Design review of a nanobody against HspQ

The starting design is a 114-residue nanobody (VHH) modelled against heat shock protein HspQ from Alphaproteobacteria, with its CDR3 lying along a target strand. Every structure and binding outcome described here is computed, not measured.

Target sequence: MESAKFGIGERVVHRLFKFSGIIIDVDPEFNNDEQWWLSIPAEIRPKKQQPFYHLLAMNGDESYKAYVSEQNLLIDHNHMPFEHPDLEDYFEITNDGDLVLIDQSYN

Starting nanobody: QVQLVETGGGLVQPGGSLRLSCTASGFNISNRPVTWYRQAPGKQRELVAVITGDGSRTNYTDSVRGRFTISRDNTKNMVYLQMNSLKPEDTAVYYCNVYEVLSWGQGTQVTVSS

Here is the predicted structure of the unmutated complex.
């Protein structure tokens, strides 16, 4: 029902913690463990009825995967290349520099 | 790549105490909410305790309230779980997790047995 603000391959930044990331998957609404959601302190607990994004995230030199609600993301206008050790596990890089999700349905 | 590191587990008799620690080398967990979970063999992972980023608020699952204390030292990039009055039913692998981070550490085994 709700339209996602961001798409797969887009670069985003976390509005609070300022780490950057590349979107690798989008859930139209919260789709994770209820215990995980309940572990979030109530004052920062996001609404379940919004898009949640799977990110390849970088904070300085440290890489990880993150799961972040739409309310916490902004477009990252940084034009420097995004380097993440797992990037090529998910994307092929076109001649124009665009990221294209690797289709794992075909052999 | 960032990995969470849990330490401090061990074998202890009923009524004993252990102190678990959580950190990540090179990754700042200060000011982010942190949760301890535990998982016994054949059971689902369950929430144990949570602490806010500044440490001002904590909460606990009922079975550990009054026995376990979650705390943090943001100057050392550490979160702790003090476990007192341990019972055999506390036997599990204990994991910490940081808000919005999908990675899990290997956990630390706590075994309470006479």
């Amino acid at each position: 029902m709700e339209s996602a603000k961001f798409g797969i391959g887009e670069r985003v930044v976390h509005r609070l913690f300022k780490f950057s990331g590349i979107i690798i998957d989008v859930d139209p609404e919260f789709n994770n463990d209820e215990q995980w959601w309940l572990s979030i302190p109530a004052e920062i607990r996001p609404k379940k009825q919004q898009p949640f994004y799977h990110l390849l995230a970088m904070n300085g030199d440290e890489s990880y995967k993150a799961y972040v609600s739409e309310q916490n993301l902004l477009i990252d206008h940084n034009h420097m290349p995004f380097e993440h050790p797992d990037l090529e596990d998910y994307f092929e890089i076109t001649n124009d520099g665009d990221l294209v999700l690797i289709d794992q349905s075909y052999n | 790549q960032v990995q969470l590191v849990e330490t401090g587990g061990g074998l202890v008799q009923p009524g004993g105490s252990l102190r678990l620690s959580c950190t990540a080398s090179g990754f700042n967990i200060s000011n982010r909410p942190v949760t301890w979970y535990r998982q016994a063999p054949g059971k689902q992972r369950e929430l144990v305790a949570v602490i806010t980023g500044d440490g001002s608020r904590t909460n606990y699952t009922d079975s550990v309230r009054g026995r376990f204390t979650i705390s943090r030292d943001n100057t050392k990039n550490m979160v702790y779980l003090q476990m007192n009055s341990l019972k055999p039913e506390d036997t599990a692998v204990y994991y910490c997790n940081v808000y919005e981070v999908l990675s899990w550490g290997q956990g630390t085994q706590v075994t309470v047995s006479s």

Numbering is sequential along each chain and follows no antibody scheme. Binder residues Val2, Leu102 and Glu100 form backbone hydrogen bonds with target Ser63, Lys65 and Tyr67, respectively. Binder Tyr99 rests against target Phe17, Ile40 and Ile44. CDR1 reaches target Phe17, Glu62 and Tyr64, and joins CDR2 and the framework in covering target Ser39 and Pro41. Binder Arg57 forms a salt bridge with target Glu43.

All mutations are in the binder. Each variant is built from and compared with the parent, the best design so far.

1. Leu102Val/Ser103Asp changes CDR3, where the leucine lies against target Lys65, Ala66 and Tyr67 and the serine grazes target Tyr64 and Lys65. Predicted binding is improved, and this variant becomes the parent. Val102 keeps the backbone bond but loses the Tyr67 contact, while Asp103 remains peripheral. Valine's strand preference or aspartate's charge near the lysine may help.

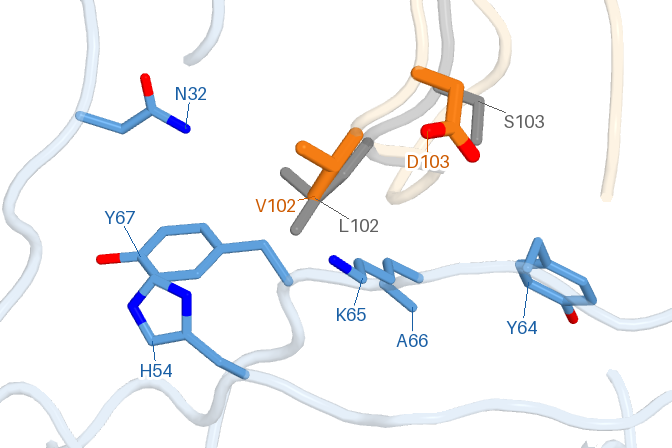
Leu102Val/Ser103Asp near target Tyr64, Lys65, Ala66 and Tyr67, with old side chains gray, new ones orange and target residues blue. Only one of the repeated predictions is pictured each time, with dashes for its possible hydrogen bonds; a bond that most other predictions lack is treated as absent in the text.

2. Glu100Asp/Asp103Asn shortens the glutamate that hydrogen-bonds to target His14 and touches target Val68, and neutralizes the peripheral aspartate. Predicted binding is sharply reduced, and the nanobody has no reliable placement. The shorter acid may fail to reach the histidine, though the lost charge could also matter.

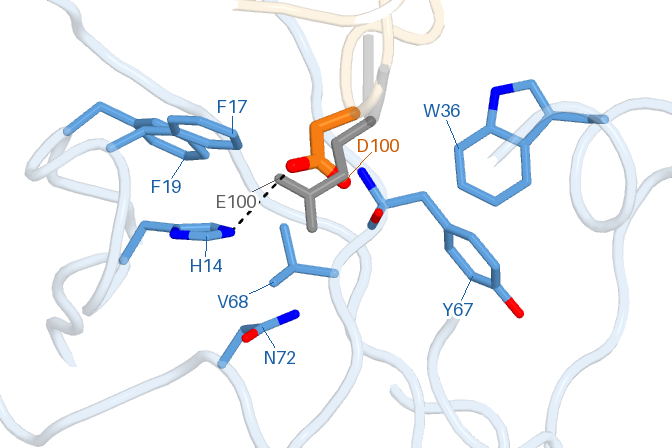
Glu100Asp beside target His14, Tyr67 and Val68.

3. Thr52Ser/Asp103Ser trims a CDR2 threonine resting on target Pro41 and restores the original serine at 103. The pair is predicted to be damaging. Ser52 only brushes the proline and Ser103 makes no lasting contact, so either the missing methyl group or the missing charge could be responsible.

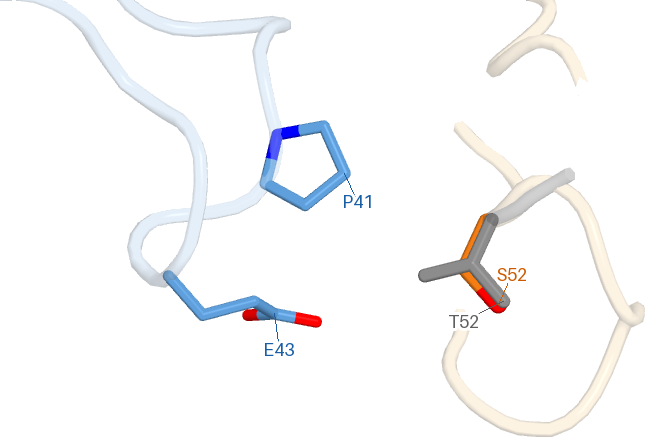
Thr52Ser near target Pro41 and Glu43.

4. Tyr99Ile/Asp103Met replaces the ring against target Phe17, Ile40 and Ile44, along with the aspartate near target Lys65. Predicted binding is greatly reduced. No dependable pose emerges, perhaps because isoleucine, although hydrophobic, cannot span the patch that tyrosine covers.

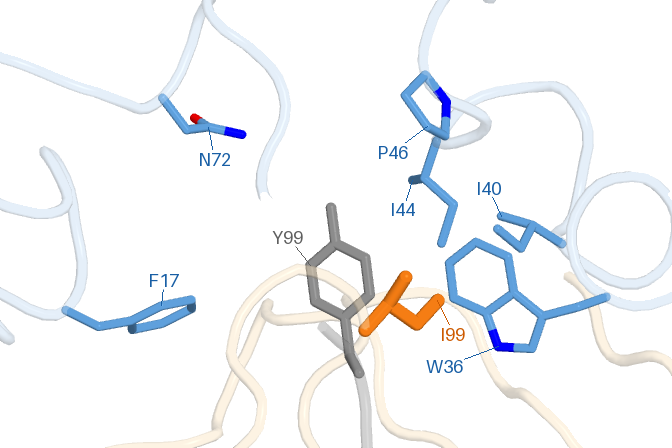
Tyr99Ile among target Phe17, Trp36, Ile40 and Ile44.

5. Thr35Gly/Tyr99Val removes a side chain touching target Ser39 and puts valine in place of the same tyrosine. This is predicted to be damaging, and the binding geometry is uncertain. Both mutations shrink contacting residues, which probably leaves gaps.

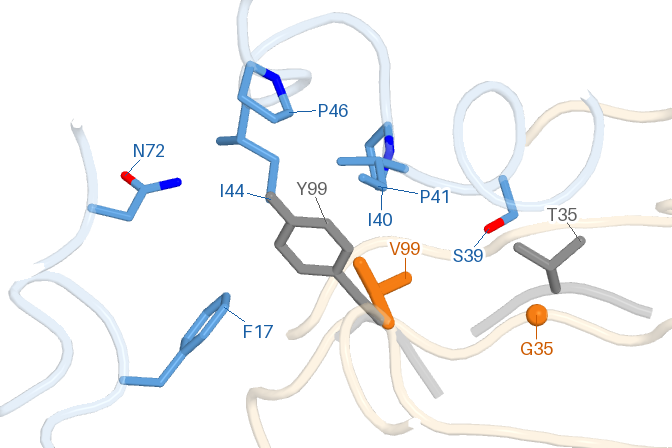
Thr35Gly/Tyr99Val near target Phe17, Ser39, Ile40 and Ile44.

6. Phe27Tyr/Asp103Ser adds a hydroxyl to the CDR1 ring lying on target Glu62 and Tyr64, and removes the acid near target Lys65. Predicted binding is much reduced, with no trustworthy pose. Since Ser103 allows a defined complex in variant 3, suspicion falls on the hydroxyl, which may be hard to accommodate.

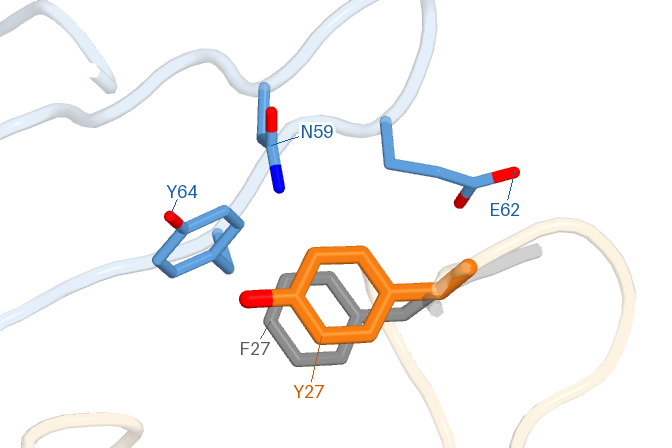
Phe27Tyr beside target Asn59, Glu62 and Tyr64.

7. Glu100Arg/Val102Tyr enlarges both strand-pairing residues of CDR3, one touching target His14 and Val68, the other target Lys65 and Ala66. The combination is predicted to be severely damaging. Its contacts cannot be assigned reliably, but crowding along the strand and the reversed charge are plausible causes.

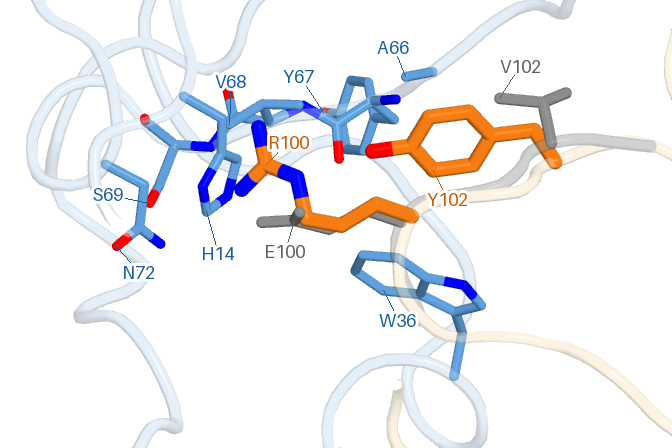
Glu100Arg/Val102Tyr laid onto the parent's pose, near target His14, Trp36, Ala66 and Val68.

8. Asn97Thr/Asp103Leu alters two residues that only skim the target, the first at Trp36 and the second at Tyr64 and Lys65. Predicted binding is reduced, and the placement becomes uncertain. Such light contacts do little to explain the loss.

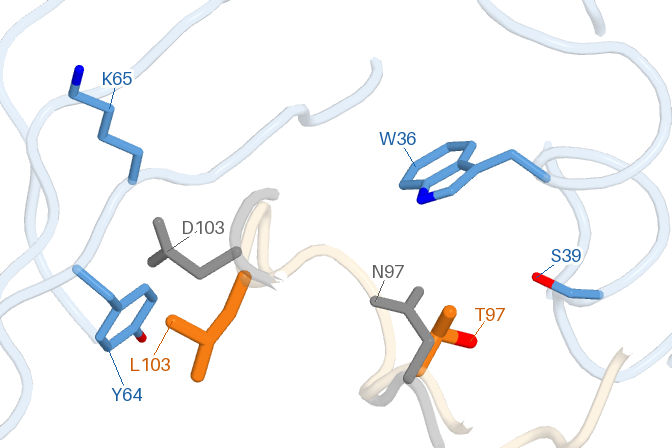
Asn97Thr/Asp103Leu near target Trp36, Tyr64 and Lys65.

9. Ile29Phe/Glu100Pro changes a CDR1 residue with no stable target contact and the glutamate bonded to target His14. The pair is predicted to be advantageous, and both mutations are carried forward. Pro100 gives up the histidine bond, keeps the backbone bond to target Tyr67, and nestles among target Phe17, Phe19, Trp36 and Val68. Binder Arg32 gains a hydrogen bond to target Tyr64, and binder Val102 reaches target Trp36. A rigid, nonpolar ring probably suits this aromatic pocket, although Phe29, still without steady contact, could contribute indirectly.

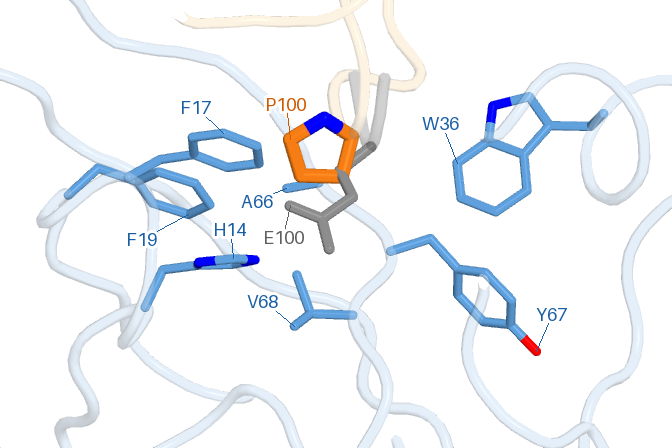
Glu100Pro among target His14, Phe17, Phe19, Trp36 and Val68.

10. Pro100Glu/Asp103Ser reverts the pocket proline and the aspartate, which in this parent lies against target Tyr64 and Lys65 and hydrogen-bonds to the lysine's backbone. Predicted binding is strongly reduced. The bond to target His14 returns, but Ser103 disengages and binder positions 99, 100 and 102 all lose target Trp36. The regained polar bond apparently cannot offset these losses.

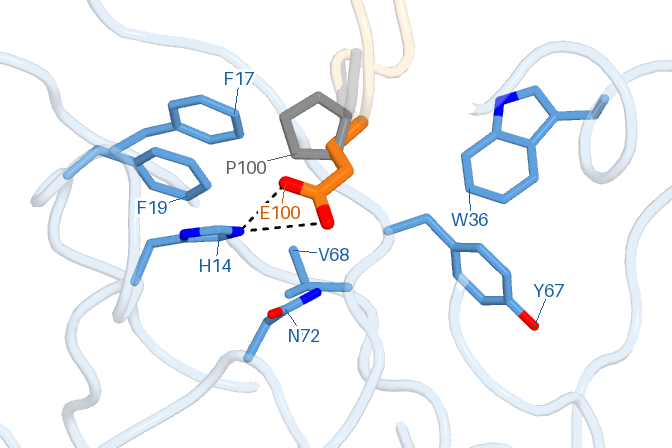
Pro100Glu beside target His14, Phe17, Phe19 and Trp36.

11. Phe27Lys/Val102Gly replaces the ring on target Glu62 and Tyr64 and the valine against target Trp36, Lys65 and Ala66. This is predicted to be highly damaging, leaving no well-defined complex. Glycine may loosen the paired strand and sacrifice packing, though the lysine's share is unknown.

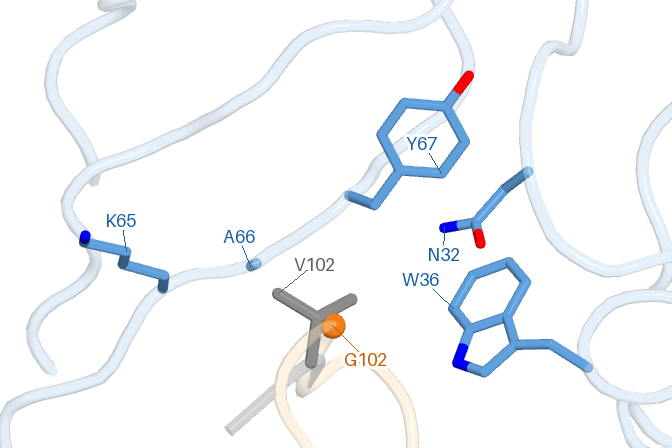
Val102Gly near target Trp36, Lys65 and Ala66.

12. Phe27Asn/Asn28Val exchanges that same ring for a small amide and changes its neighbor, which grazes target Asn59. Predicted binding is improved, making this the new parent. Asn27 only brushes target Asn59, while Val28 settles against target Glu62. New hydrogen bonds link binder Ser25 to target Glu62 and binder Arg32 to target Asn59, suggesting that CDR1 rearranges to fit this polar edge.

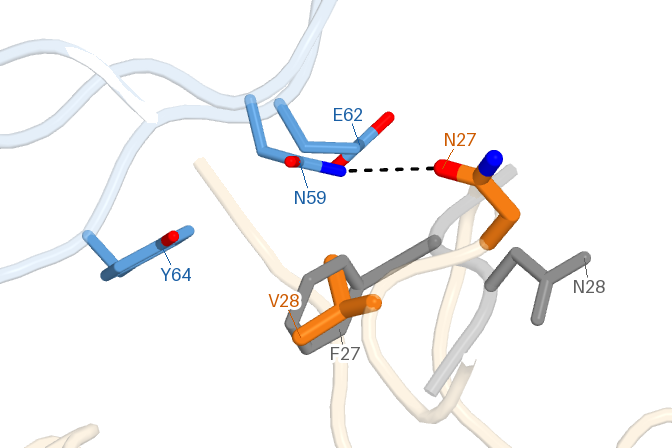
Phe27Asn/Asn28Val beside target Asn59, Glu62 and Tyr64.

13. Asn31His/Tyr99Val changes a residue skimming target Phe17 and the tyrosine that now covers target Phe17, Trp36, Ile40 and Ile44. Predicted binding is greatly reduced, and no reliable pose remains. Together with variants 4 and 5, this suggests that small branched side chains cannot stand in for the ring.

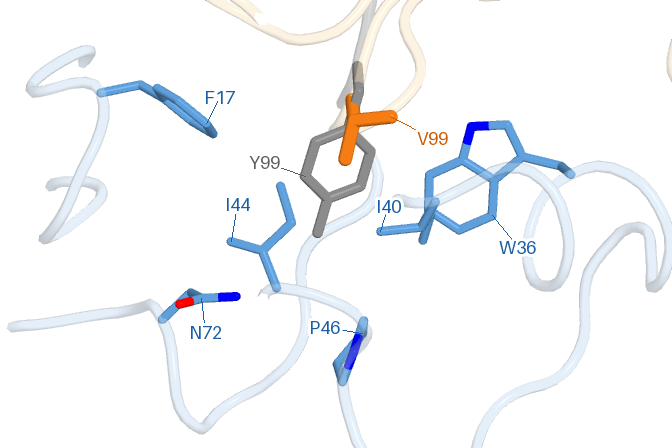
Tyr99Val among target Phe17, Trp36, Ile40 and Ile44.

14. Asn27Phe/Val102Asp restores the ring at a position grazing target Asn59 and puts an acid where valine meets target Trp36, Lys65 and Ala66. The result is predicted to be very damaging. Phe27 recovers its old contacts, but binder Ser25 and Val28 lose target Glu62. Asp102 keeps the backbone bond while losing target Trp36. A charge probably suits that nonpolar contact poorly, and the CDR1 changes may add to the cost.

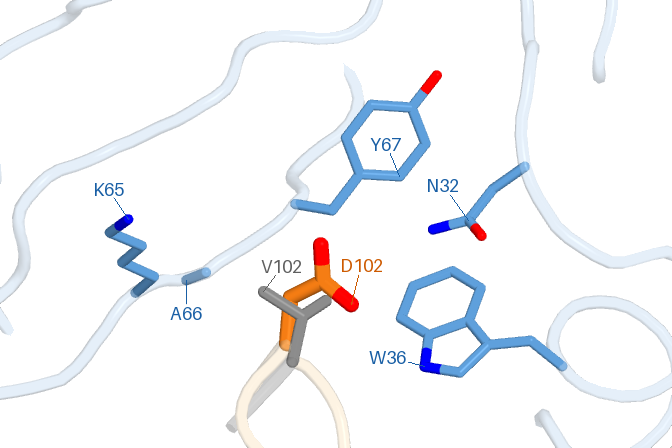
Val102Asp near target Trp36, Lys65, Ala66 and Tyr67.

15. Gly26Leu/Asn97Thr changes residues in glancing contact with target Glu62 and Trp36, respectively. Predicted binding is essentially unchanged, and the parent is kept. Leu26 stays marginal and Thr97 has no lasting contact, while gains and losses elsewhere seem to cancel. The tolerance of Thr97 hints that Asp103Leu is the liability in variant 8, although the parents differ.

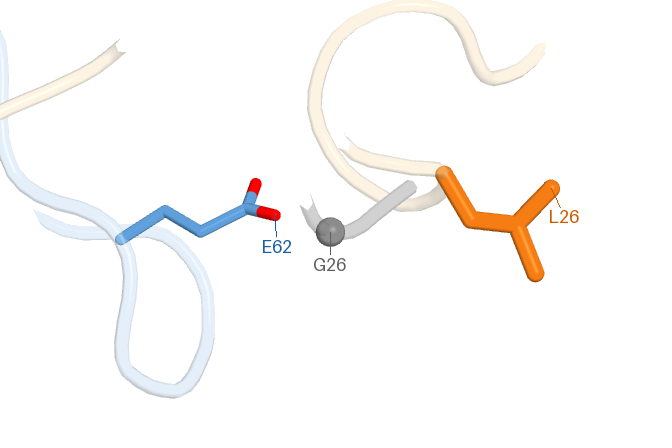
Gly26Leu beside target Glu62.

16. Pro100Glu/Asp103Ser is applied to the parent with the revised CDR1, replacing the proline in the aromatic pocket and the aspartate on target Tyr64 and Lys65. Predicted binding is reduced. Glu100 trades target Phe17, Phe19 and Trp36 for His14, Ser103 loses contact, and binder Arg32 loses its bond to target Asn59. As in variant 10, the proline and aspartate together appear to fit better.

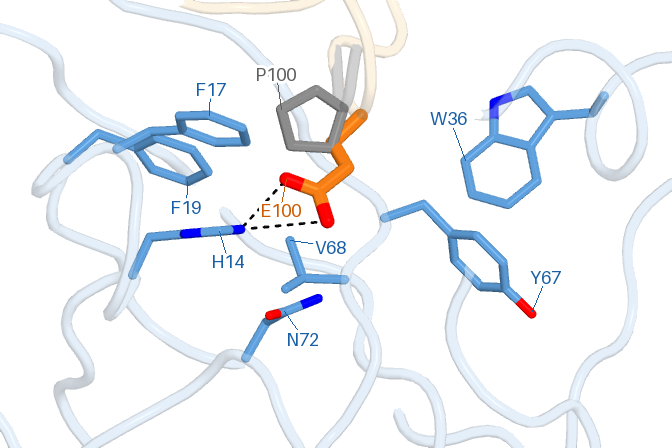
Pro100Glu among target His14, Phe17, Phe19, Trp36 and Val68.

17. Asn27His/Arg32Asn alters the lightly engaged asparagine and an arginine that lies on target Phe17 and Phe19 while hydrogen-bonding to target Asn59 and Tyr64. This is predicted to be severely damaging. His27 makes no stable contact, and Asn32 retains only target Phe17. Asparagine is probably too short to bridge the aromatic patch and the polar groups beyond it.

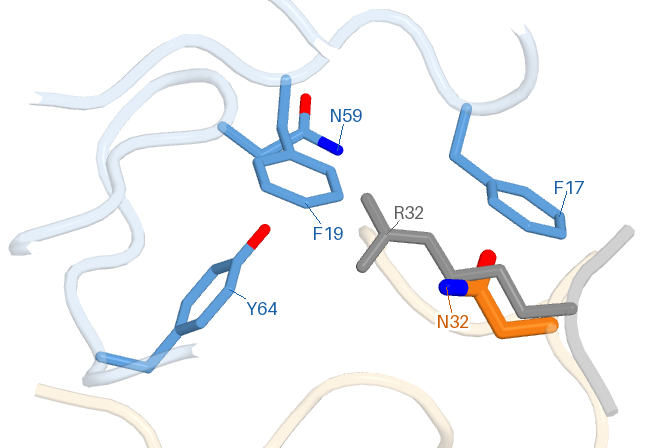
Arg32Asn near target Phe17, Phe19, Asn59 and Tyr64.

18. Pro100Gly/Val102Gly strips the side chains that fill the aromatic pocket and cover target Trp36, Lys65 and Ala66. Predicted binding is sharply reduced, with no dependable placement. Backbone bonding remains chemically possible, so lost packing and added flexibility are the likely causes.

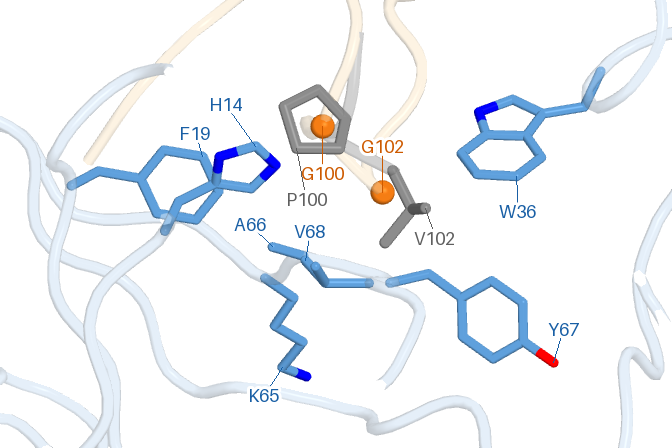
Pro100Gly/Val102Gly near target Phe19, Trp36, Ala66 and Val68.

19. Asn31Phe/Thr52Leu enlarges one residue grazing target Phe17 and another resting on target Pro41. Predicted binding is much reduced. Both new side chains keep similar contacts, so the local picture does not explain the loss. Elsewhere some contacts form, but binder Val2 and Val28 lose their links to target Glu62 and binder Pro33 leaves target Ile44, suggesting that the added bulk shifts the nanobody.

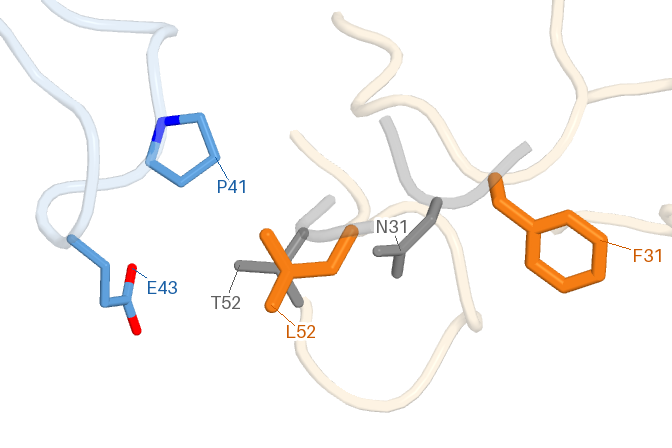
Asn31Phe/Thr52Leu with target Pro41 and Glu43.

The best design is variant 12, which carries Phe27Asn/Asn28Val/Ile29Phe/Glu100Pro/Leu102Val/Ser103Asp. Its predicted binding is greatly improved over the start, and its interface is modelled with confidence.

Final nanobody: QVQLVETGGGLVQPGGSLRLSCTASGNVFSNRPVTWYRQAPGKQRELVAVITGDGSRTNYTDSVRGRFTISRDNTKNMVYLQMNSLKPEDTAVYYCNVYPVVDWGQGTQVTVSS

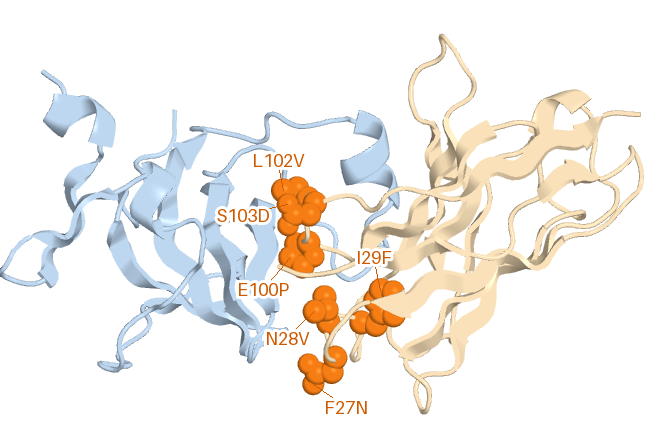
The whole final complex, with the target pale blue, the binder pale orange and side chains that differ from the start as orange spheres.

Because the mutations come in pairs, preferences at single positions are inferences. The predictions favor a CDR3 that pairs its backbone with target Lys65 and Tyr67 while covering the nonpolar surface around target Phe17, Phe19 and Trp36. In the binder, that means a broad aromatic ring at 99, proline at 100, a compact hydrophobic residue such as valine at 102, and aspartate at 103 beside target Lys65.

Outside CDR3, they favor the long reach of binder Arg32, the Asn27 and Val28 pair near target Asn59 and Glu62, and threonine at 52 against target Pro41. They argue against small branched residues at 99, glycine at 100 or 102, aspartate or arginine at 100, and tyrosine or aspartate at 102. Shortening Arg32, or exchanging Thr52 for serine or leucine, also accompanies weaker predicted binding.